The target is the bovine oocyte-expressed protein homolog. Its binding site is mostly helical, with a hydrophobic patch of leucine, methionine and valine side chains bordered by polar and charged residues.

Target sequence: MVDNAGDYEARGDRLLGFPLPSPRVRIRPWWFPAQELRNPLVFFLEAWLADLIFGPDRALVPEMEWMSQALLMVDAVDAGNLVEVTVFARPAVQRQVKSVLLSQASVHREQRARAEKMEQLEEFLKAQAPGPQVPQHPVA

Starting minibinder, 73 residues: SRLRRKSFALAREVARAEGFSGDEEPEFLSILSPFVDAAEAAGDPDDDATPESVARLVFWALFFFRNAVRLRR

Predicted structure:
């Protein structure tokens, strides 16, 4: 241990990150109020949305929990076709978190639908007009 | 509504403090708008534009705005 460690920071710094030593540590409330664990809000998203919304390996979830003062679980279900999102928080926070995440899901669904439609149009145009690859008027 | 007015007012202050360019602020606000729409549709009378609710909506928008910029590049 290379820092003066033992003394680090007076322990009042709730944002200790790591690593050294004296950086900050971020601490989520592990002892989350038991009353807020009783009635979680549960909803589902298509599994492909999980990395887009929560980051790879759910990497963004801890920051979401800290920012909203909630606990979030994101679990693959239905043989990996869906993710189950569980929100433990006060009811008003549960509703806000769900609304925000569903809004983001809609944005990604719209972007994907638009991209698929553009791809279909491109495939149609290629099939209909051979383009400059070979003359299509062999008769001359 | 009071939620929309307060949320957009705070978001503009945040955009100024963050130094968003002329293109970044509209994008940030466009992320916030559906969040406010959804909150208004939910009709939560106990969360009627409280400072905490407003701040959370704006911070969600800032969070996703920052992540969208990172993912784009």
């Amino acid at each position: 241990m290379v820092d003066n460690a033992g003394d680090y920071e007076a322990r009042g710094d709730r944002l200790l990150g790591f690593p050294l030593p004296s950086p900050r540590v971020r601490i989520r409330p592990w002892w989350f109020p038991a009353q807020e664990l009783r009635n979680p809000l549960v909803f589902f998203l298509e599994a492909w949305l999980a990395d887009l919304i929560f980051g790879p390996d759910r990497a963004l979830v801890p920051e979401m929990e800290w920012m909203s003062q909630a606990l979030l679980m994101v679990d693959a279900v239905d043989a990996g076709n869906l993710v189950e999102v569980t929100v433990f928080a006060r009811p008003a926070v549960q509703r806000q978190v769900k609304s925000v995440l569903l809004s983001q899901a809609s944005v990604h669904r719209e972007q994907r639908a638009r991209a698929e439609k553009m791809e279909q149009l491109e495939e149609f145009l290629k099939a209909q007009a051979p383009g400059p690859q070979v003359p299509q008027h062999p008769v001359a | 509504s009071r939620l929309r007015r307060k949320s957009f007012a705070l978001a503009r202050e945040v955009a100024r403090a963050e130094g968003f360019s002329g293109d970044e602020e509209p994008e940030f606000l466009s992320i916030l708008s559906p969040f406010v729409d959804a909150a208004e549709a939910a009709g939560d009378p106990d969360d009627d534009a409280t400072p905490e609710s407003v701040a959370r909506l704006v911070f969600w928008a800032l969070f996703f705005f920052r992540n969208a910029v990172r993912l784009r590049r």

All structures and effects on binding here are computed, so treat them as plausible guesses rather than measurements.

The starting binder docked mainly through helix 4. Its F59, W60, F63 and F64 covered the hydrophobic patch, while S53, R56 and L57 surrounded target Q96. From helix 2, F35 reached target V100, S103 and Q104. Every swap below was made in the binder, and "the parent" means the best design at that point.

## Design 1

With F35V, S53Q, W60D and F63H, the predicted association deteriorated sharply. The parent's three aromatic rings had covered target residues including M64, M67 and V100, and the variant had no reliable docking position. Stripping those rings and putting an acid against a greasy surface probably explained it, though no single swap could be blamed.

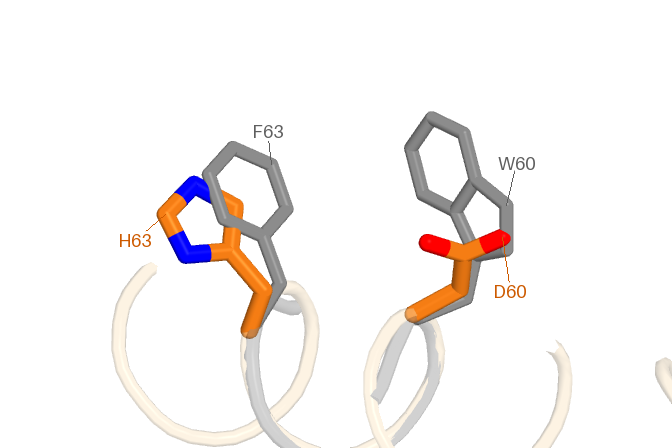
W60D and F63H with the old binder overlaid on the new pose, old side chains gray and new ones orange; target residues, blue elsewhere, are too distant to be drawn. Throughout, dashed lines are the polar contacts of just the one model drawn; some don't hold up in repeat predictions, and the text doesn't count them.

## Design 2

Under R56Q and F64Y, modelled binding was worse. R56 had touched target S68 and hydrogen-bonded to Q96, whereas glutamine bonded to the backbone of target M67. Y64 gained a hydrogen bond to the target's I53 backbone but left V100, and binder N67 came off target L60. The new bonds apparently did not repay the lost packing.

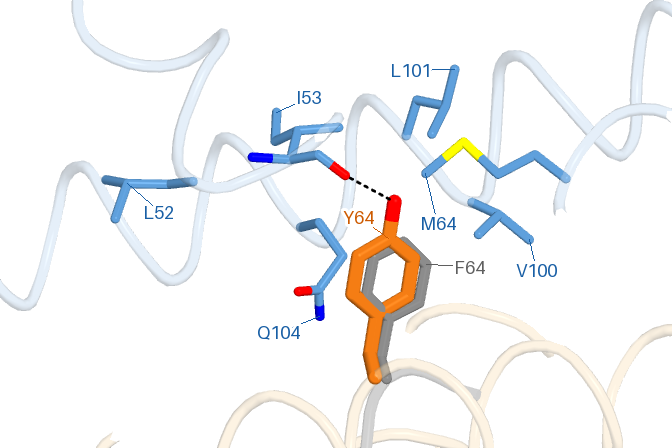
F64Y among target I53, M64, V100 and Q104.

## Design 3

The F35E, L57F, W60L and F64T variant was predicted to bind far less tightly than the parent, and it found no convincing pose. F35, W60 and F64 had all converged on target V100. Leucine is hydrophobic too, but probably could not replace tryptophan's broad face, especially with the other two positions turned polar.

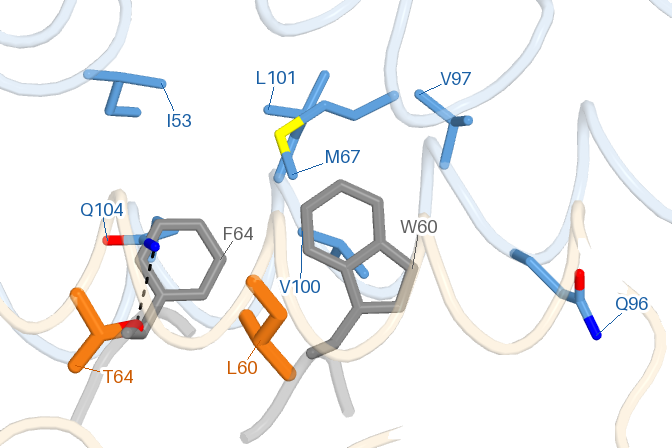
W60L and F64T with target M67, V97, V100 and Q104.

## Design 4

Adding D44L and F59R was expected to make binding much tighter, and this became the parent. F59 had rested on target M67. In a shifted pose, R59 hydrogen-bonded to the backbones of target L16 and M67 and lay against L16 and F18, while binder L10 and V14 also met target L16. L44 only grazed target R95, where D44 had made no lasting contact. Arginine's long stem and polar tip seemed well suited to the patch's edge, although neither swap was tested alone.

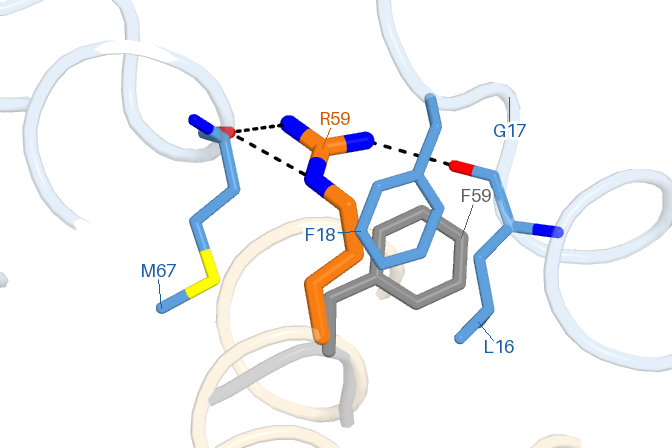
F59R with target L16, F18 and M67, the old binder overlaid on the new pose.

## Design 5

As for S53G, N67Q and L71R, computed binding improved slightly, and all three were carried forward. G53 kept the hydrogen bond to target Q96, which used the binder's backbone and needed no side chain. Q67 stayed on target L60. Unlike leucine, R71 reached the target, bonding to its L52 backbone, though R59 lost its bond to target L16. That trade may explain the small gain.

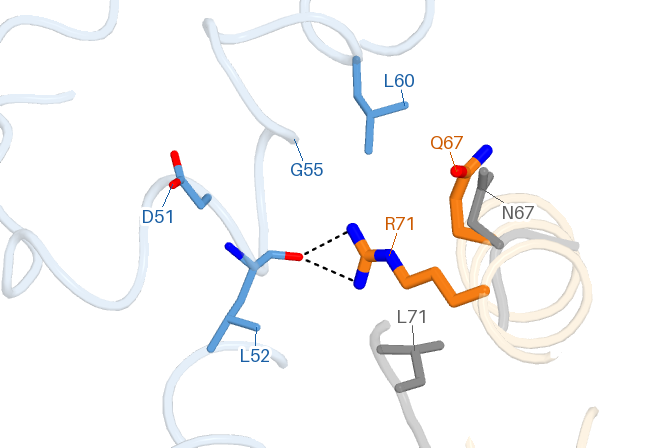
L71R and N67Q overlaid near target D51, L52 and L60.

## Design 6

G53Y with R59I was a strongly affinity-reducing change in the prediction. Y53 kept the backbone bond to target Q96 and added packing there. I59 still touched target M67 but no longer L16, and R71 lost its bond to target L52. Isoleucine's short reach and lack of a polar tip were plausible causes.

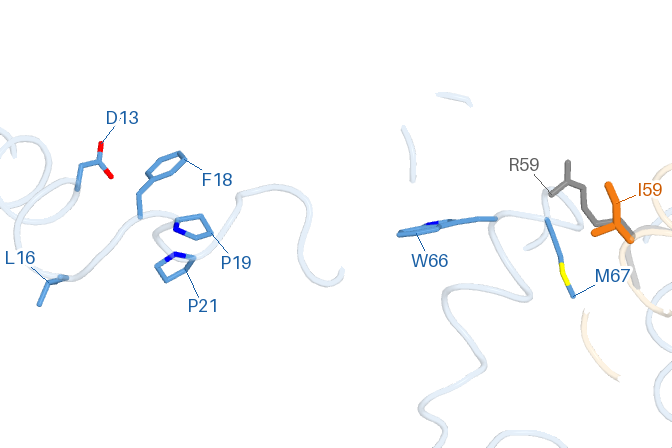
R59I beside target L16, F18 and M67.

## Design 7

With A38T, L57W and R66W, the modelled association deteriorated greatly. T38 settled on target S99, and W57 spread from target Q96 to S99 and V100. However, R66's salt bridge to target D13 vanished, and binder F35, R56 and R59 each lost some packing. The bulkier W57 may have disturbed its neighbours, so added contact need not mean a better fit.

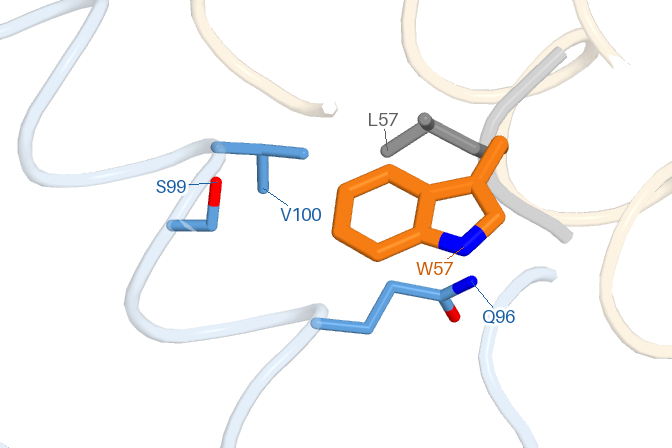
L57W against target Q96, S99 and V100.

## Design 8

Under D48Q and R56T, predicted binding was essentially unaffected, and the parent stayed. D48 had had no stable partner, while Q48 lay against target Q96 and hydrogen-bonded to it. T56 still touched target S68 and Q96, shedding both arginine's hydrogen bond and its positive charge near target R90. Gains and losses may have cancelled.

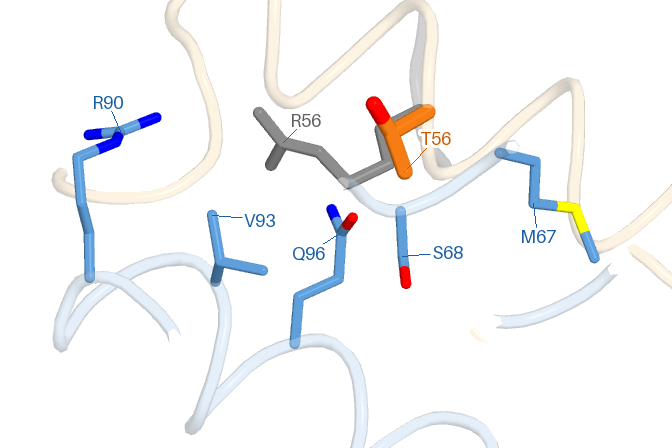
R56T near target S68, R90 and Q96.

## Design 9

The F35Y, R56D and W60L variant was computed to bind far less tightly than the parent. No dependable pose remained, so any attraction between D56 and target R90 could not be judged. W60 had spanned target M64, M67, S68, V97, V100 and L101, making its loss the leading suspect.

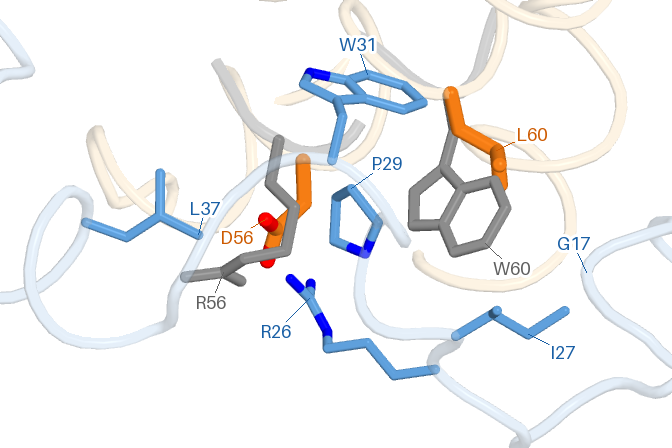
W60L and R56D overlaid in the new pose near target R26, I27, P29 and W31.

## Design 10

Adding F35H and R56N was predicted to weaken binding. H35 stayed on target V100 and hydrogen-bonded to Q104, but gave up S103. N56 only brushed target M67 and Q96, losing arginine's packing and hydrogen bond, and L44 came away from target R95. Thinner coverage in several places probably added up.

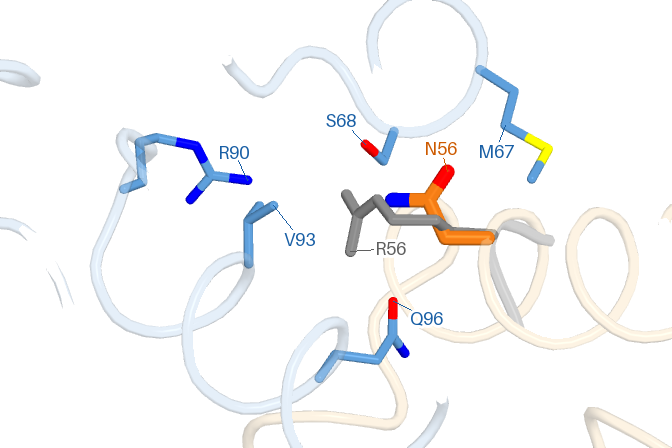
R56N with target M67, S68 and Q96.

## Design 11

With E13I, R59L, F63V and R66H, computed binding suffered badly, and the docking position became uncertain. Binder E13 had hardly touched the target, but F63 had covered target L60, E63, M64 and M67, a surface valine is probably too small to fill. The arginines that had reached target L16 and D13 were gone too.

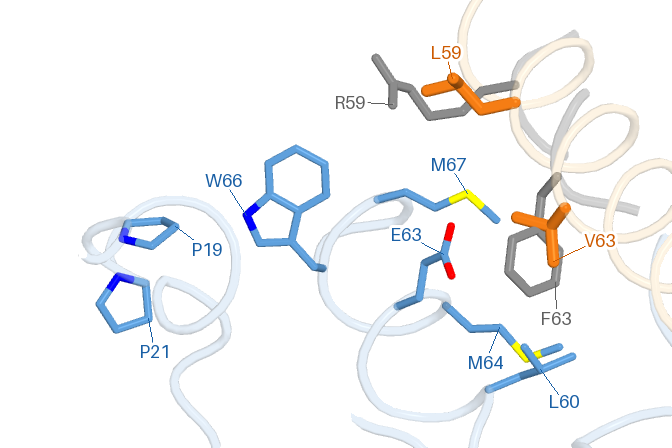
F63V and R59L with target L60, E63, M64 and M67.

## Design 12

F35H with D48Q was predicted to be roughly affinity-neutral and was not kept. H35 again left target S103 and hydrogen-bonded to Q104, while the previously idle position 48 now touched target A92 and bonded to its backbone. Histidine thus seemed tolerable at 35, at least alongside Q48.

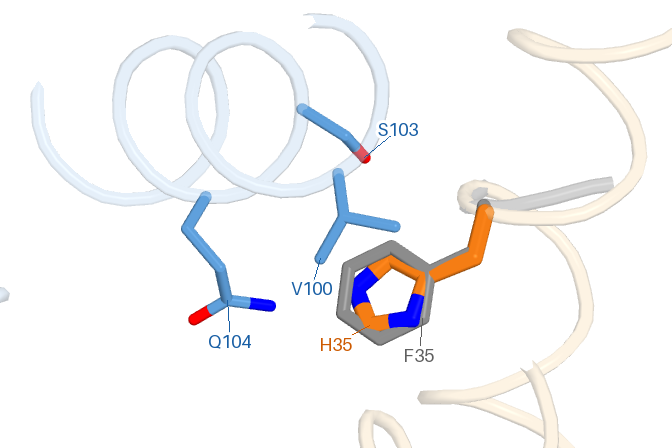
F35H against target V100, S103 and Q104.

## Design 13

With P34N, D46E, D47E and D48Q, the predicted association improved, giving a new parent. D47 had only skimmed target R95, whereas glutamate, one carbon longer, formed a salt bridge with it and rested on target A92. Q48 hydrogen-bonded to target Q96, and R56 gained target V93. N34 remained marginal and E46 had no lasting partner, so 47 and 48 were the likeliest contributors, though neither was isolated.

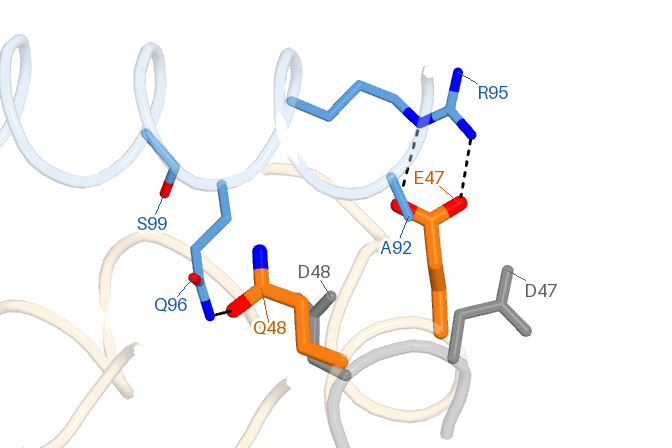
D47E and D48Q beside target A92, R95 and Q96.

## Design 14

Under P26S, F35H, R56T and R73Q, modelled binding was about the same, and the parent stayed. Positions 26 and 73 were off the interface, and H35 behaved as before. T56 lost target V93 and the hydrogen bond to Q96 but kept packing against S68 and Q96. Asparagine had not managed that in design 10, which may explain the difference, although the parents differed too.

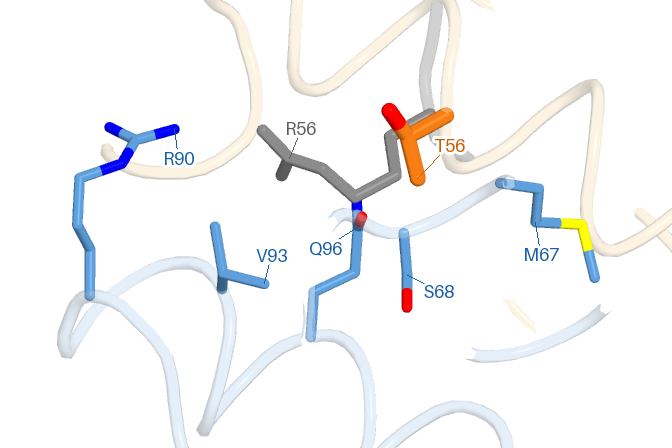
R56T among target S68, V93 and Q96.

## Design 15

The A38W, L57H, F63Y and Q67V variant was expected to bind far less tightly than the parent. The pose moved, with W38 lying across target S99, V100 and S103, where alanine had made only light contact, and F35 losing target S103 and Q104. H57 traded packing on target Q96 for a hydrogen bond. Y63 bonded to the target's I53 backbone but left both methionines, and V67 left target L60. Added bulk may have levered the binder out of place.

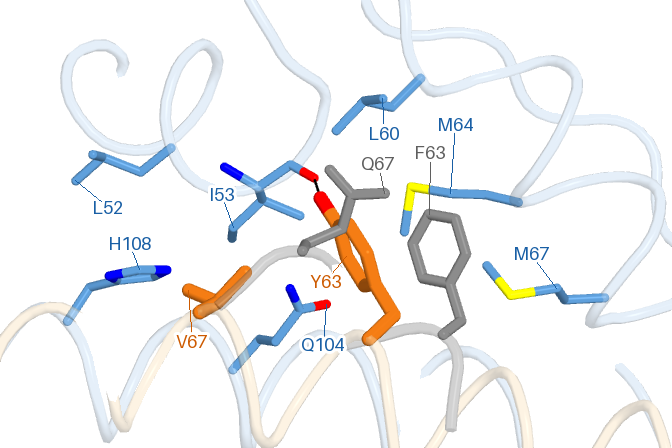
F63Y and Q67V with target I53, L60, M64 and H108.

## Design 16

Adding F35Y, Q48H and W60E was predicted to make binding much weaker, and no trustworthy pose emerged. In the parent, Q48 had bonded to target Q96, while F35 and W60 had shared target V100. Burying glutamate in tryptophan's hydrophobic seat would be costly and was probably the main problem.

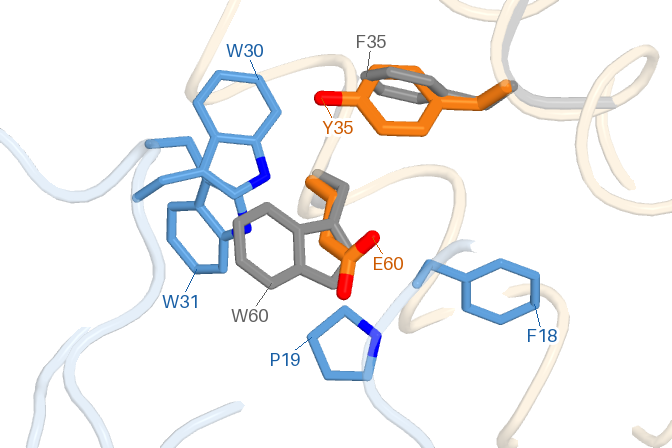
W60E and F35Y overlaid in the new pose near target F18, P19, W30 and W31.

## Design 17

As for L44Y and G53S, computed binding hardly changed, and neither was kept. Y44 rested on target R95 as leucine had, adding hydrogen bonds to that residue's backbone and to target S99. S53 preserved the backbone bond to target Q96. W60 lost touch with target L101, perhaps offsetting the new bonds, which also had to compete with water.

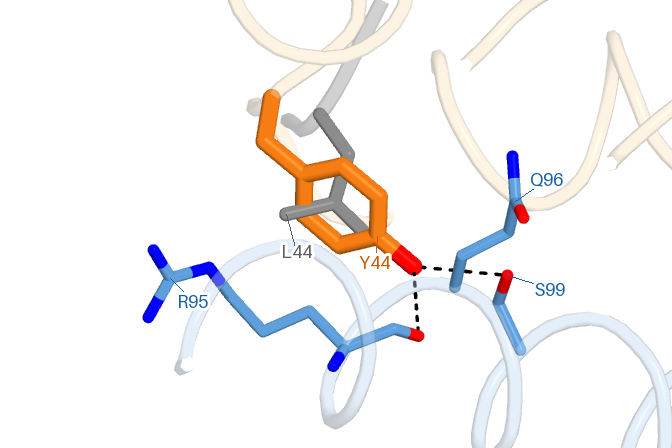
L44Y beside target R95, Q96 and S99.

## Design 18

Q48D, G53S and R56N together were modelled as about affinity-neutral, leaving the parent in place. D48 left target Q96 and took over the salt bridge to target R95 from E47. N56 largely withdrew from target Q96, but S53 added a hydrogen bond to it. Neighbouring residues seemed able to cover for one another here.

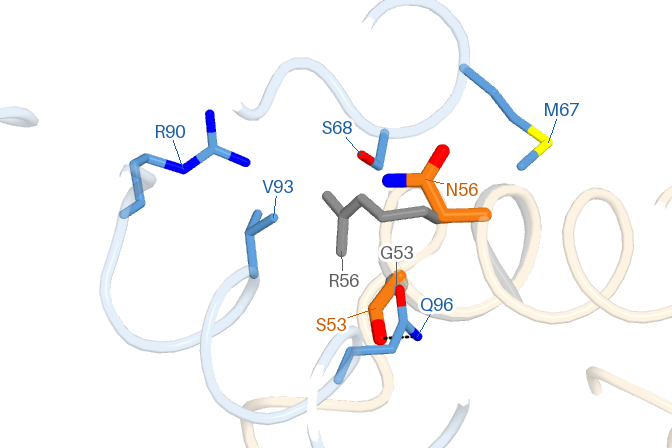
R56N and G53S near target M67, R90 and Q96.

## Design 19

With E47W and G53Y, the predicted association held about level, and the parent was retained. W47 lost the salt bridge to target R95, and Q48 left target Q96. Possibly in compensation, Y53 leaned on target Q96, and binder L10 and V14 met the target's L15–L16 stretch. This tolerance of Y53 pointed to R59I as the likelier culprit in design 6.

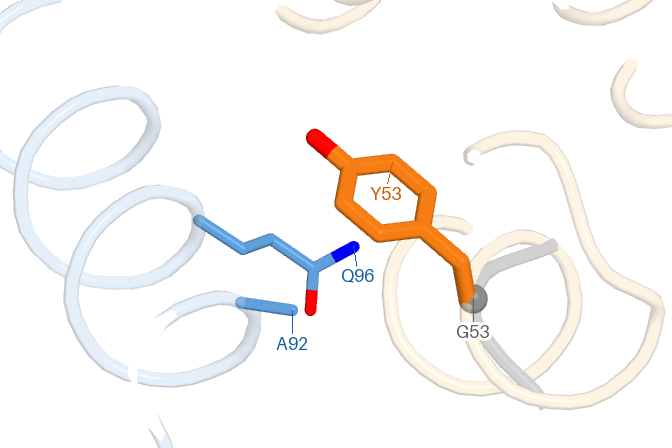
G53Y overlaid beside target A92 and Q96.

## What the predictions favored

Design 13 was the best overall, with a confidently modelled interface and far better predicted binding than the start. It carried P34N, D44L, D46E, D47E, D48Q, S53G, F59R, N67Q and L71R.

Final sequence: SRLRRKSFALAREVARAEGFSGDEEPEFLSILSNFVDAAEAAGLPEEQATPEGVARLVRWALFFFRQAVRRRR

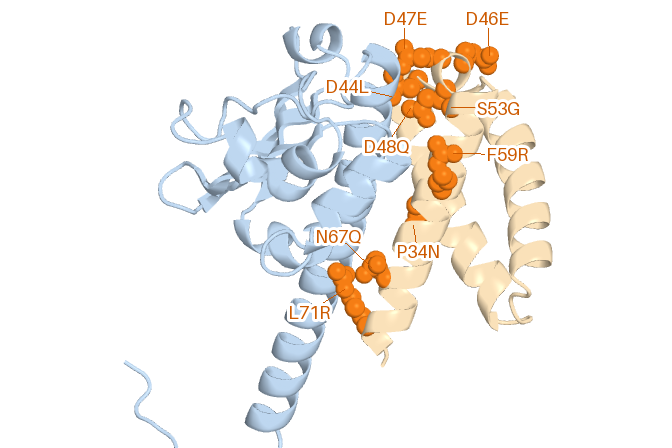
The final complex, target pale blue and binder pale orange, with side chains that differ from the start as orange spheres.

The predictions favored an aromatic core, with binder W60, F63 and F64 covering the patch around target M64, M67 and V100. Beside it, position 35 suited phenylalanine, with histidine sometimes tolerated.

At the rim, they favored long polar side chains: R59 and R71 reaching the target backbone at M67 and L52, E47 and E52 pairing with target R95 and R90 respectively, and Q48 and R56 bonding to target Q96. This region was more forgiving. Position 56 accepted threonine, 44 took leucine or tyrosine against target R95, and 53 kept its backbone bond as glycine, serine or tyrosine.

The changes to avoid were all seen in combination, so individual blame remains an inference. The predictions disfavored aliphatic replacements for R59, replacing R66, and added bulk at 38 and 57. Above all, they disfavored smaller or more polar residues in the aromatic core, and every design that replaced W60 lost a reliable pose.